# Fitting a helical minibinder to an acidic phosphatase surface

How do you grip a surface crowded with carboxylates? Acidic side chains are comfortable in water, so a binder that covers them has to offer charged or polar partners while also fitting the nonpolar groups between them. The target here is a Corynebacterium phosphotyrosine protein phosphatase I domain-containing protein, possibly just one domain of it.

Target sequence: MSEILYVSGSNMGMSRIAEGLTRHVAPSVTVFSAGIDVDPDDRGVDEDARLACAEIGARCDGDPLQLTASLADRADVVVVLGDIDVSDHVAPDVATQRWEIRDPADDGIRGVERYRRLRDDLRERIIGVLKELGDDPTAH

Starting 70-residue minibinder: QFLFGERPSEEQMVAVSRRRLRKMVERGGGESLARVRNFLRAPFRRNGYSEAEFQRLFEQARAEVEAEQQ

Structure prediction before any mutation:
């Protein structure tokens, strides 16, 4: 059984979508998400991210989680979302990949539409990593 | 695409492979060697290693993990 950890900055948006989508399309995979710099006062998830997930039946629940070496060591693969430095928490022998994701906000796209585009981009990448793990949800 | 700013060394790639193979061993036969090999091929490819380099380094990692089980 595969274990995947998605990492972002705050764990309030992209990594929460990635976790929720992965759980939705591949419920047998163990999946977590975390942030490198979680605000201890943050609760829940960005509302527009939650709404974008809900549109396709995926849940984005719970509070943000601070990345630790212990959490990273459990994963079969750590997926770093964007240009963030995880080297303080992720050992060099942990299988790690980086996804360079264009944020639609850079094109002036905001709110739920921003997260719909992120969701759709992330979905294609998630299917890719699941294929690498041998957990391809699109297999006939 | 390099996680730490430069291409990981062969030693680093072997270490990644050993760690992943140790997890396969800990799972007690619930995970096939072929699945682990296929998963590890992608990181090698992304870091510029040829298929021949991958197979050699993977087999090195495999041999080292097998020796640990002796």
């Amino acid at each position: 059984m595969s274990e995947i950890l998605y990492v972002s900055g705050s764990n309030m948006g992209m990594s929460r979508i990635a976790e929720g989508l992965t759980r939705h399309v591949a419920p047998s995979v163990t999946v977590f998400s975390a942030g490198i710099d979680v605000d201890p006062d943050d609760r829940g998830v960005d509302e527009d991210a939650r709404l974008a997930c809900a549109e396709i039946g995926a849940r984005c629940d719970g509070d943000p989680l601070q990345l630790t070496a212990s959490l990273a060591d459990r994963a079969d693969v750590v997926v770093v979302l964007g240009d963030i430095d995880v080297s303080d928490h992720v050992a060099p022998d942990v299988a790690t990949q980086r996804w360079e994701i264009r944020d639609p906000a850079d094109d002036g796209i905001r709110g739920v539409e921003r997260y719909r585009r992120l969701r759709d981009d992330l979905r294609e990448r998630i299917i890719g990593v699941l294929k690498e793990l041998g957990d391809d949800p699109t297999a006939h | 695409q390099f996680l730490f700013g430069e291409r990981p060394s062969e030693e680093q790639m072997v270490a990644v492979s050993r760690r992943r193979l140790r997890k396969m061993v800990e799972r007690g036969g619930g995970e096939s060697l072929a699945r682990v090999r296929n998963f590890l091929r992608a990181p090698f490819r992304r870091n510029g290693y040829s298929e021949a380099e991958f197979q050699r380094l993977f087999e090195q990692a495999r041999a080292e993990v097998e020796a640990e089980q002796q």

All structures and effects below come from computational prediction, without experimental confirmation.

Initially, binder helix 1 faces target D73, D76 and D93, while helix 2 reaches target E132, D135 and a nonpolar patch of V77, A95 and L133. Each trial makes replacements in the running best binder and is compared with it.

## Trial 1: R35->V

With R35->V in helix 2, the modelled interaction gets weaker. The arginine forms a salt bridge with target D135, rests against L133, and hydrogen bonds to S2 and the L133 backbone. Short, uncharged valine keeps none of this, and a new salt bridge from binder R27 to target E3 apparently fails to compensate.

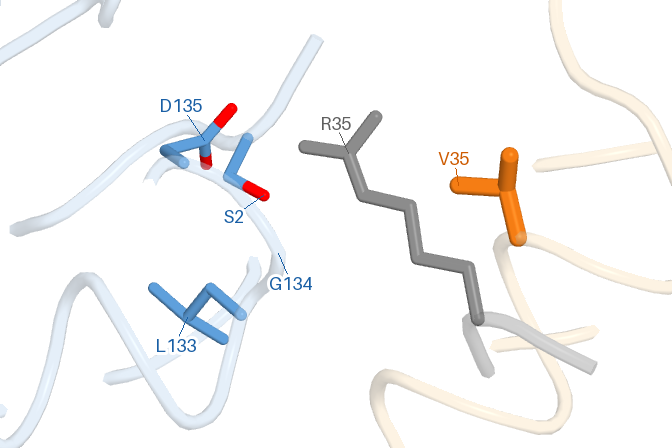
R35->V, with the old side chain in gray, the new one in orange, and target S2, L133, G134 and D135 in blue. Each close-up shows one of several predicted models, with close polar atoms joined by dashes; the text counts only contacts that most of the models share.

## Trial 2: R35->L

The predicted effect of R35->L is negative. Leucine suits a helix better than valine does, yet it also finds no lasting contact, which suggests that the missing charge and reach matter. Binder L3 gains contact with target V80 and V86, but the starting design remains the running best.

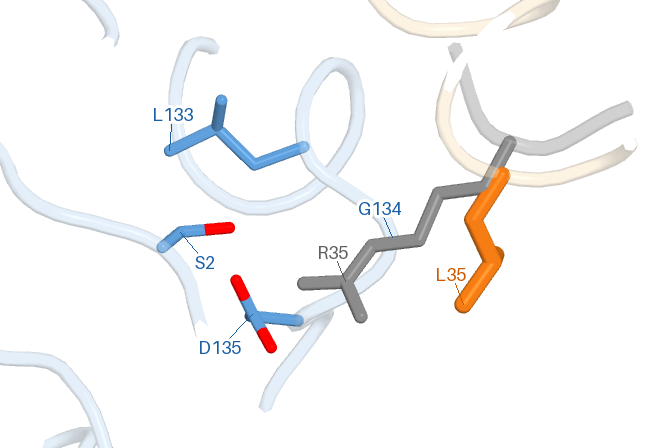
R35->L beside target S2, L133, G134 and D135.

## Trial 3: R35->K

R35->K makes the modelled interaction stronger and is carried forward. Lysine keeps the salt bridge to target D135 and settles against G134, giving up the contacts with S2 and L133. Positive charge seems to be the useful feature, although the contacts do not establish why lysine beats arginine. Binder E31 now lies near the like-charged target D76, as it also does with valine and leucine.

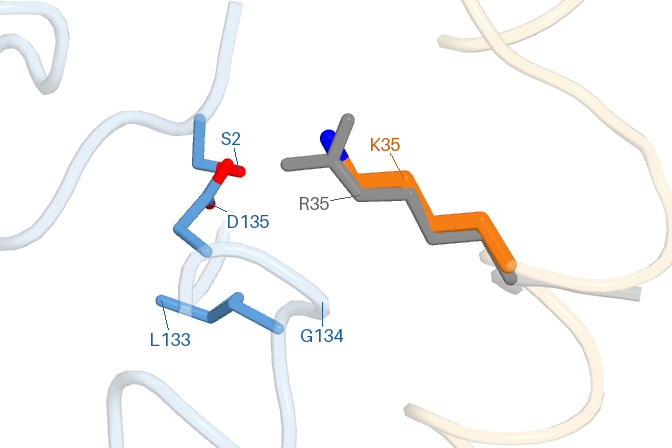
R35->K beside target S2, L133, G134 and D135.

## Trial 4: R27->A

R27->A in helix 1 has a strongly negative predicted effect. The arginine pairs with target D76 and hydrogen bonds to the M1 backbone. Alanine can do neither, and the binder can no longer be placed reliably, so R27 probably helps anchor this end of the helix.

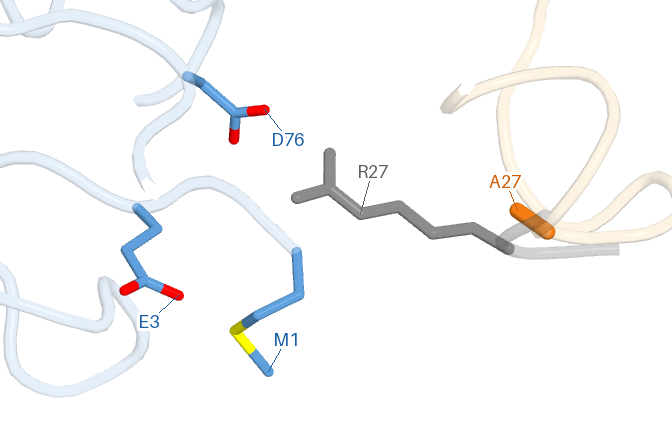
R27->A with target M1, E3 and D76.

## Trial 5: A42->H and R46->T

Combining A42->H and R46->T in helix 2 weakens the modelled interaction. Histidine keeps alanine's contact with target E132 and adds a hydrogen bond to it. Threonine loses arginine's salt bridge to that glutamate and its contact with target Q97, and binder R27 lets go of target M1. The lost charge pair may outweigh the new bond, but neither replacement is tested alone.

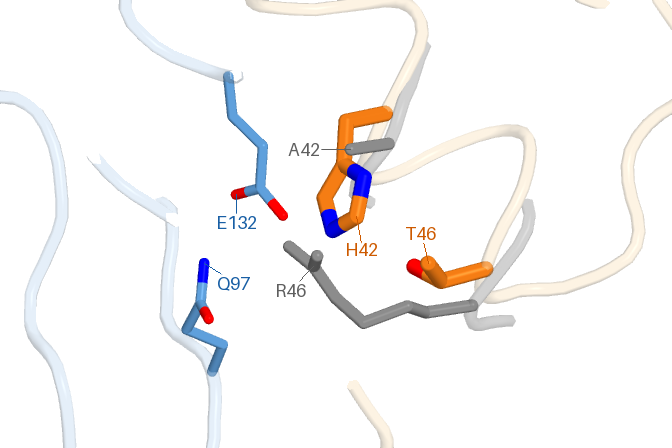
A42->H and R46->T with target Q97 and E132.

## Trial 6: R19->E

The modelled interaction gets much weaker with R19->E. This helix 1 arginine forms salt bridges with target D73 and D93, hydrogen bonds to the D73 backbone, and lies against D93 and V94. Glutamate leaves the binding arrangement uncertain, plausibly because the two aspartates repel it.

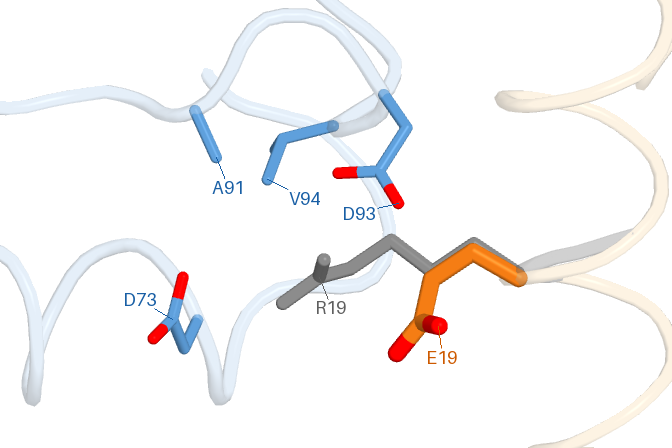
R19->E laid onto the earlier design's pose, near target D73, A91, D93 and V94.

## Trial 7: V16->S

For V16->S in helix 1, the predicted effect is large and negative. Valine nestles against target D93 and A95, whereas the serine variant has no dependable placement. A smaller, polar side chain probably fills that space poorly and costs more to remove from water.

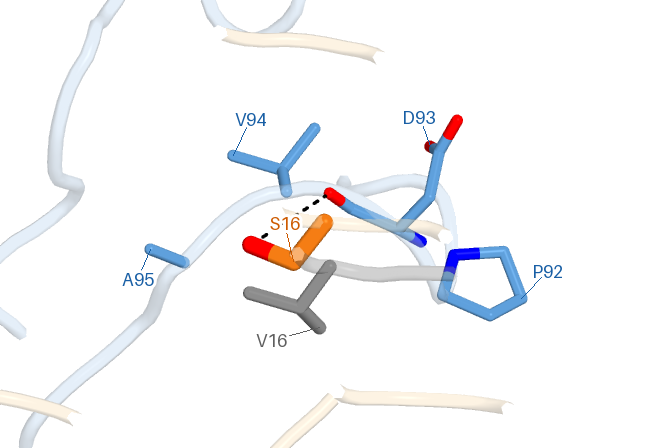
V16->S next to target P92, D93, V94 and A95.

## Trial 8: R19->H and K35->R

Together, R19->H and K35->R leave the modelled interaction much weaker. Histidine hydrogen bonds to target D73 and still touches D93 and V94, but without salt bridges. Binder R35 keeps target D135 and recovers its hydrogen bonds to S2 and L133. Elsewhere, binder R27 loses target M1, and binder F39 loses target E132. The reversion undoes an earlier gain, so histidine alone cannot be blamed.

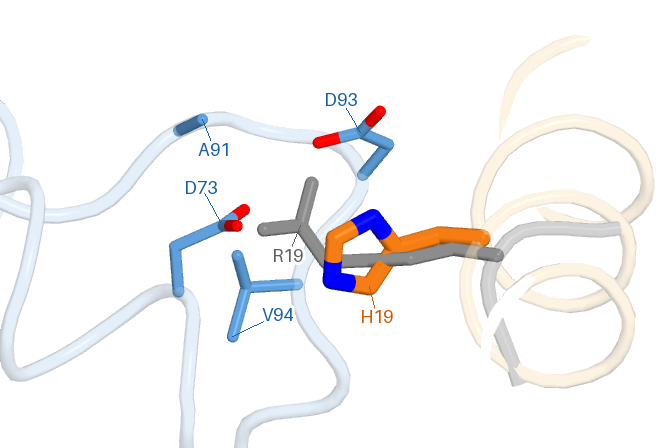
R19->H with target D73, A91, D93 and V94.

## Trial 9: R19->N

R19->N leaves the modelled interaction about the same, and the running best keeps arginine. Asparagine touches target D93 and hydrogen bonds to its backbone. The arginine's salt bridges disappear, as do the bonds from binder K23 and R27 to the backbones of target R74 and M1, respectively. Position 19 apparently does not need positive charge if a neutral polar group fits the loop.

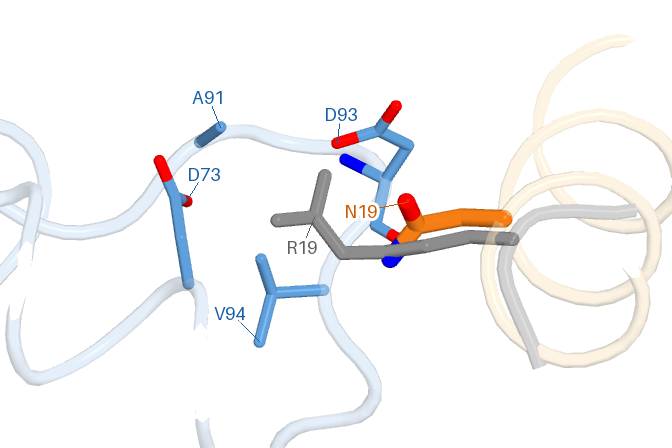
R19->N with target D73, A91, D93 and V94.

## Trial 10: E31->Y

The loop replacement E31->Y has a sharply negative predicted effect. Removing a glutamate near target D76 might be expected to relieve repulsion, yet the tyrosine variant cannot be positioned with confidence. The contacts do not explain this.

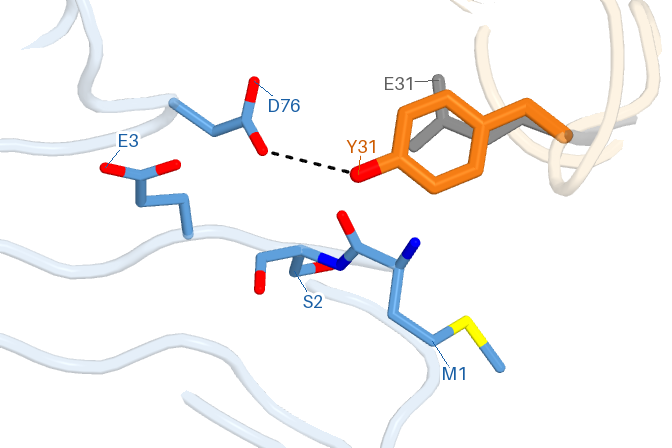
E31->Y near target M1, S2, E3 and D76.

## Trial 11: R19->S and K35->E

With R19->S and K35->E, the modelled interaction becomes far weaker. No trustworthy arrangement emerges. Serine cannot reproduce arginine's salt bridges to target D73 and D93, while glutamate puts negative charge where lysine pairs with target D135. Repulsion there is a reasonable suspect, but the two effects are not separated.

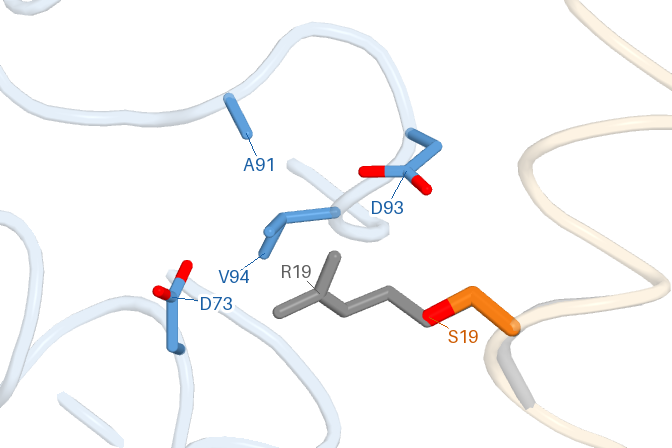
R19->S laid onto the earlier design's pose, near target D73, A91, D93 and V94.

## Trial 12: R46->N

R46->N greatly weakens the modelled interaction. Arginine lies along target Q97 and pairs with E132, which asparagine only grazes. Binder F39 also loses target E132, although binder K23 gains a salt bridge to target D76. As with the threonine variant, the likely lesson is that position 46 needs length and positive charge.

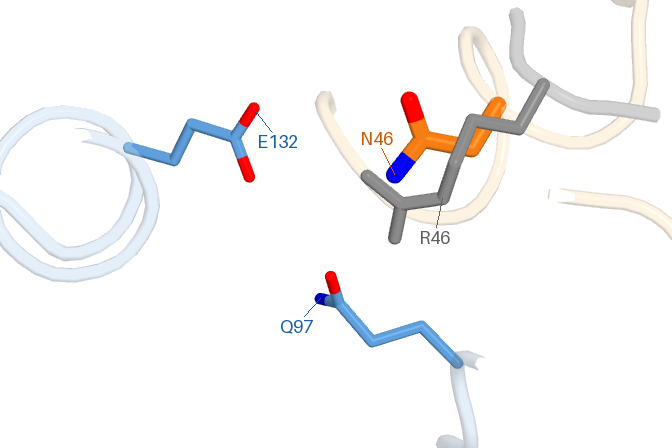
R46->N beside target Q97 and E132.

## Trial 13: E31->I

The predicted effect of E31->I is strongly negative. Again the charge near target D76 is gone, and again the binder's placement becomes uncertain. Both tyrosine and isoleucine may disturb the loop between the helices, but the contacts cannot confirm that.

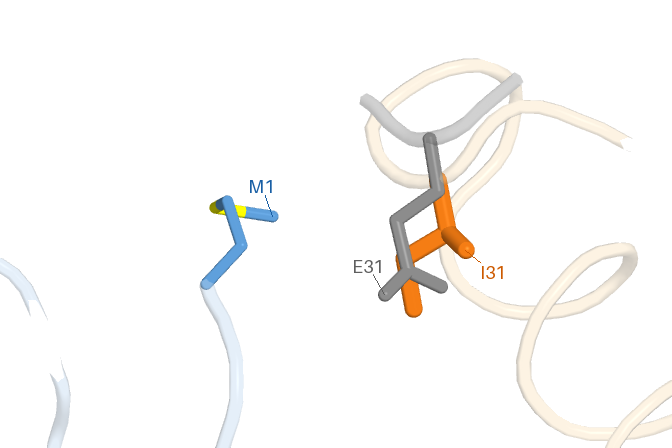
E31->I near target M1.

## Trial 14: F4->D and K23->Y

Pairing F4->D with K23->Y makes the modelled interaction much weaker. Binder F4, in a loop, has no persistent target contact, while K23 in helix 1 hydrogen bonds to the backbones of target D73 and R74. The variant has no reliable binding geometry. Tyrosine could disrupt those bonds, or aspartate could unsettle the binder itself.

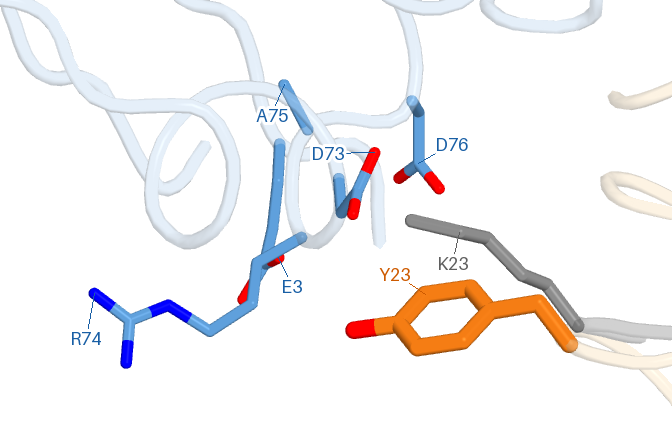
K23->Y with target E3, D73, R74, A75 and D76.

## Trial 15: F39->L

F39->L in helix 2 produces a large negative predicted effect. Phenylalanine spans target V77, A95, E132 and L133, whereas leucine reaches only L133. Binder R27 also loses target M1, and binder K35 loses target G134. Hydrophobicity alone seems insufficient without the ring's breadth.

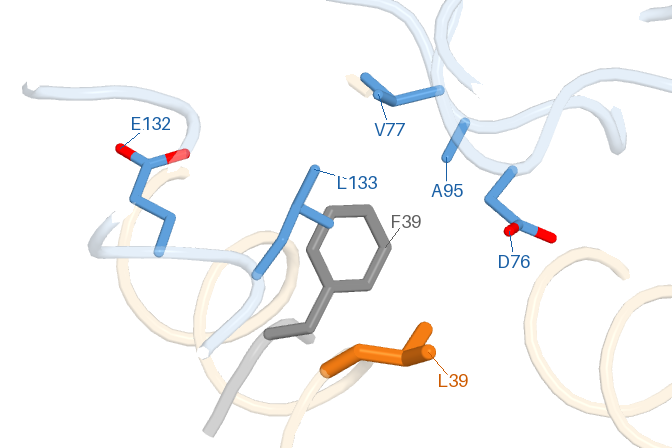
F39->L among target D76, V77, A95, E132 and L133.

## Trial 16: R19->N and P43->Y

With R19->N and P43->Y, the modelled interaction gets much stronger, and both enter the running best. Proline has no lasting target contact, but tyrosine lies against target A95 and T96, and binder R46 gains a hydrogen bond to target Q97. Asparagine again trades the salt bridges for a bond to the target D93 backbone, with the same losses at binder K23 and R27.

Since R19->N alone is neutral, the gain most likely comes from P43->Y, at least alongside asparagine. The ring extends the covered surface, and removing proline may also steady helix 2.

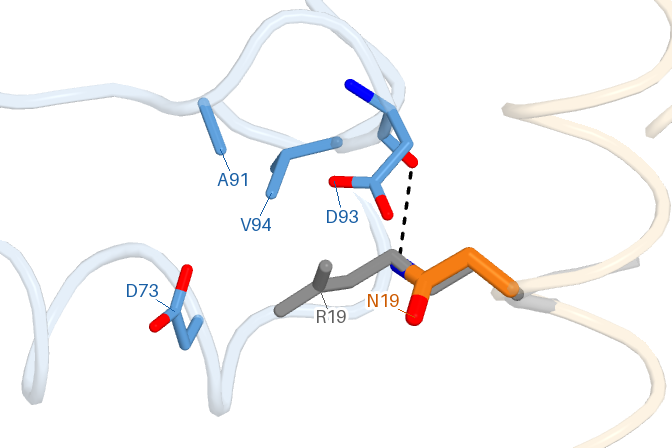
R19->N beside target D73, A91, D93 and V94.

## Trial 17: N19->H

The predicted effect of N19->H is roughly neutral, so asparagine stays. Histidine gives up the hydrogen bond to the target D93 backbone but touches both D93 and V94, while binder K23 regains the target R74 backbone. These small changes plausibly cancel.

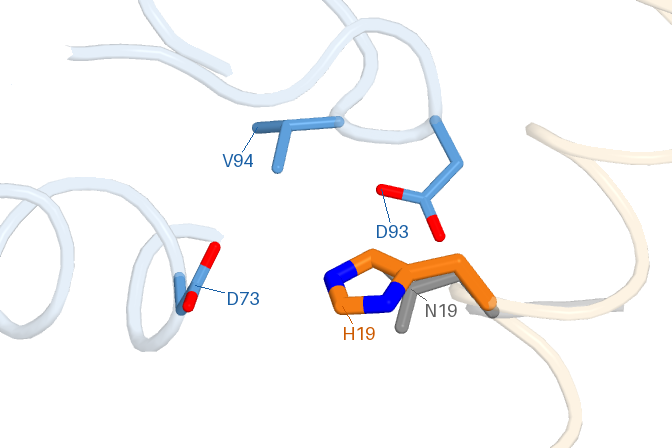
N19->H beside target D73, D93 and V94.

## The overall best: R19->N, R35->K and P43->Y

The trial 16 design is the overall best, with a confidently predicted interface and a much stronger modelled interaction than the starting design.

Final sequence: QFLFGERPSEEQMVAVSRNRLRKMVERGGGESLAKVRNFLRAYFRRNGYSEAEFQRLFEQARAEVEAEQQ

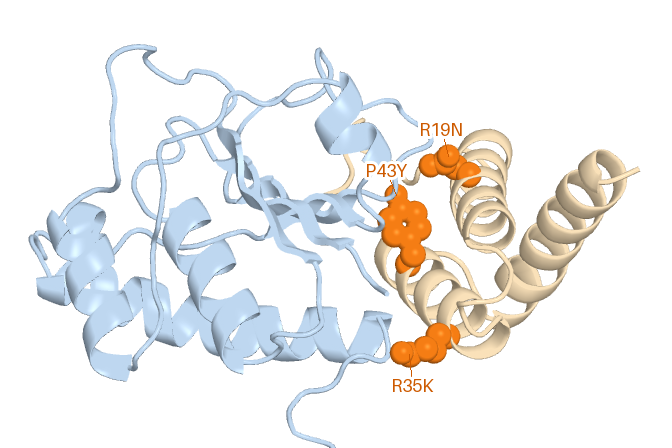
The whole final complex, with the target pale blue, the binder pale orange, and the side chains changed by R19->N, R35->K and P43->Y as orange spheres.

## What this target wants

The predictions favor a nonpolar center ringed by long, basic side chains. In the center, binder F39 and Y43 supply broad aromatic surfaces and V16 a compact hydrophobic one, all meeting target A95. Around them, binder R27 pairs with target D76, R46 with target E132, and K35 with target D135, where lysine is preferred to arginine. Binder R20 also pairs with target D76 and K23 bonds to the target backbone, though neither is tested alone. Position 19 tolerates arginine, asparagine or, in the final background, histidine.

The predictions disfavor glutamate at binder position 19, serine at 16, leucine at 39, aliphatic residues at 35, and short neutral ones at 27 or 46. They also favor keeping binder E31 over tyrosine or isoleucine, despite its acidic neighbor on the target.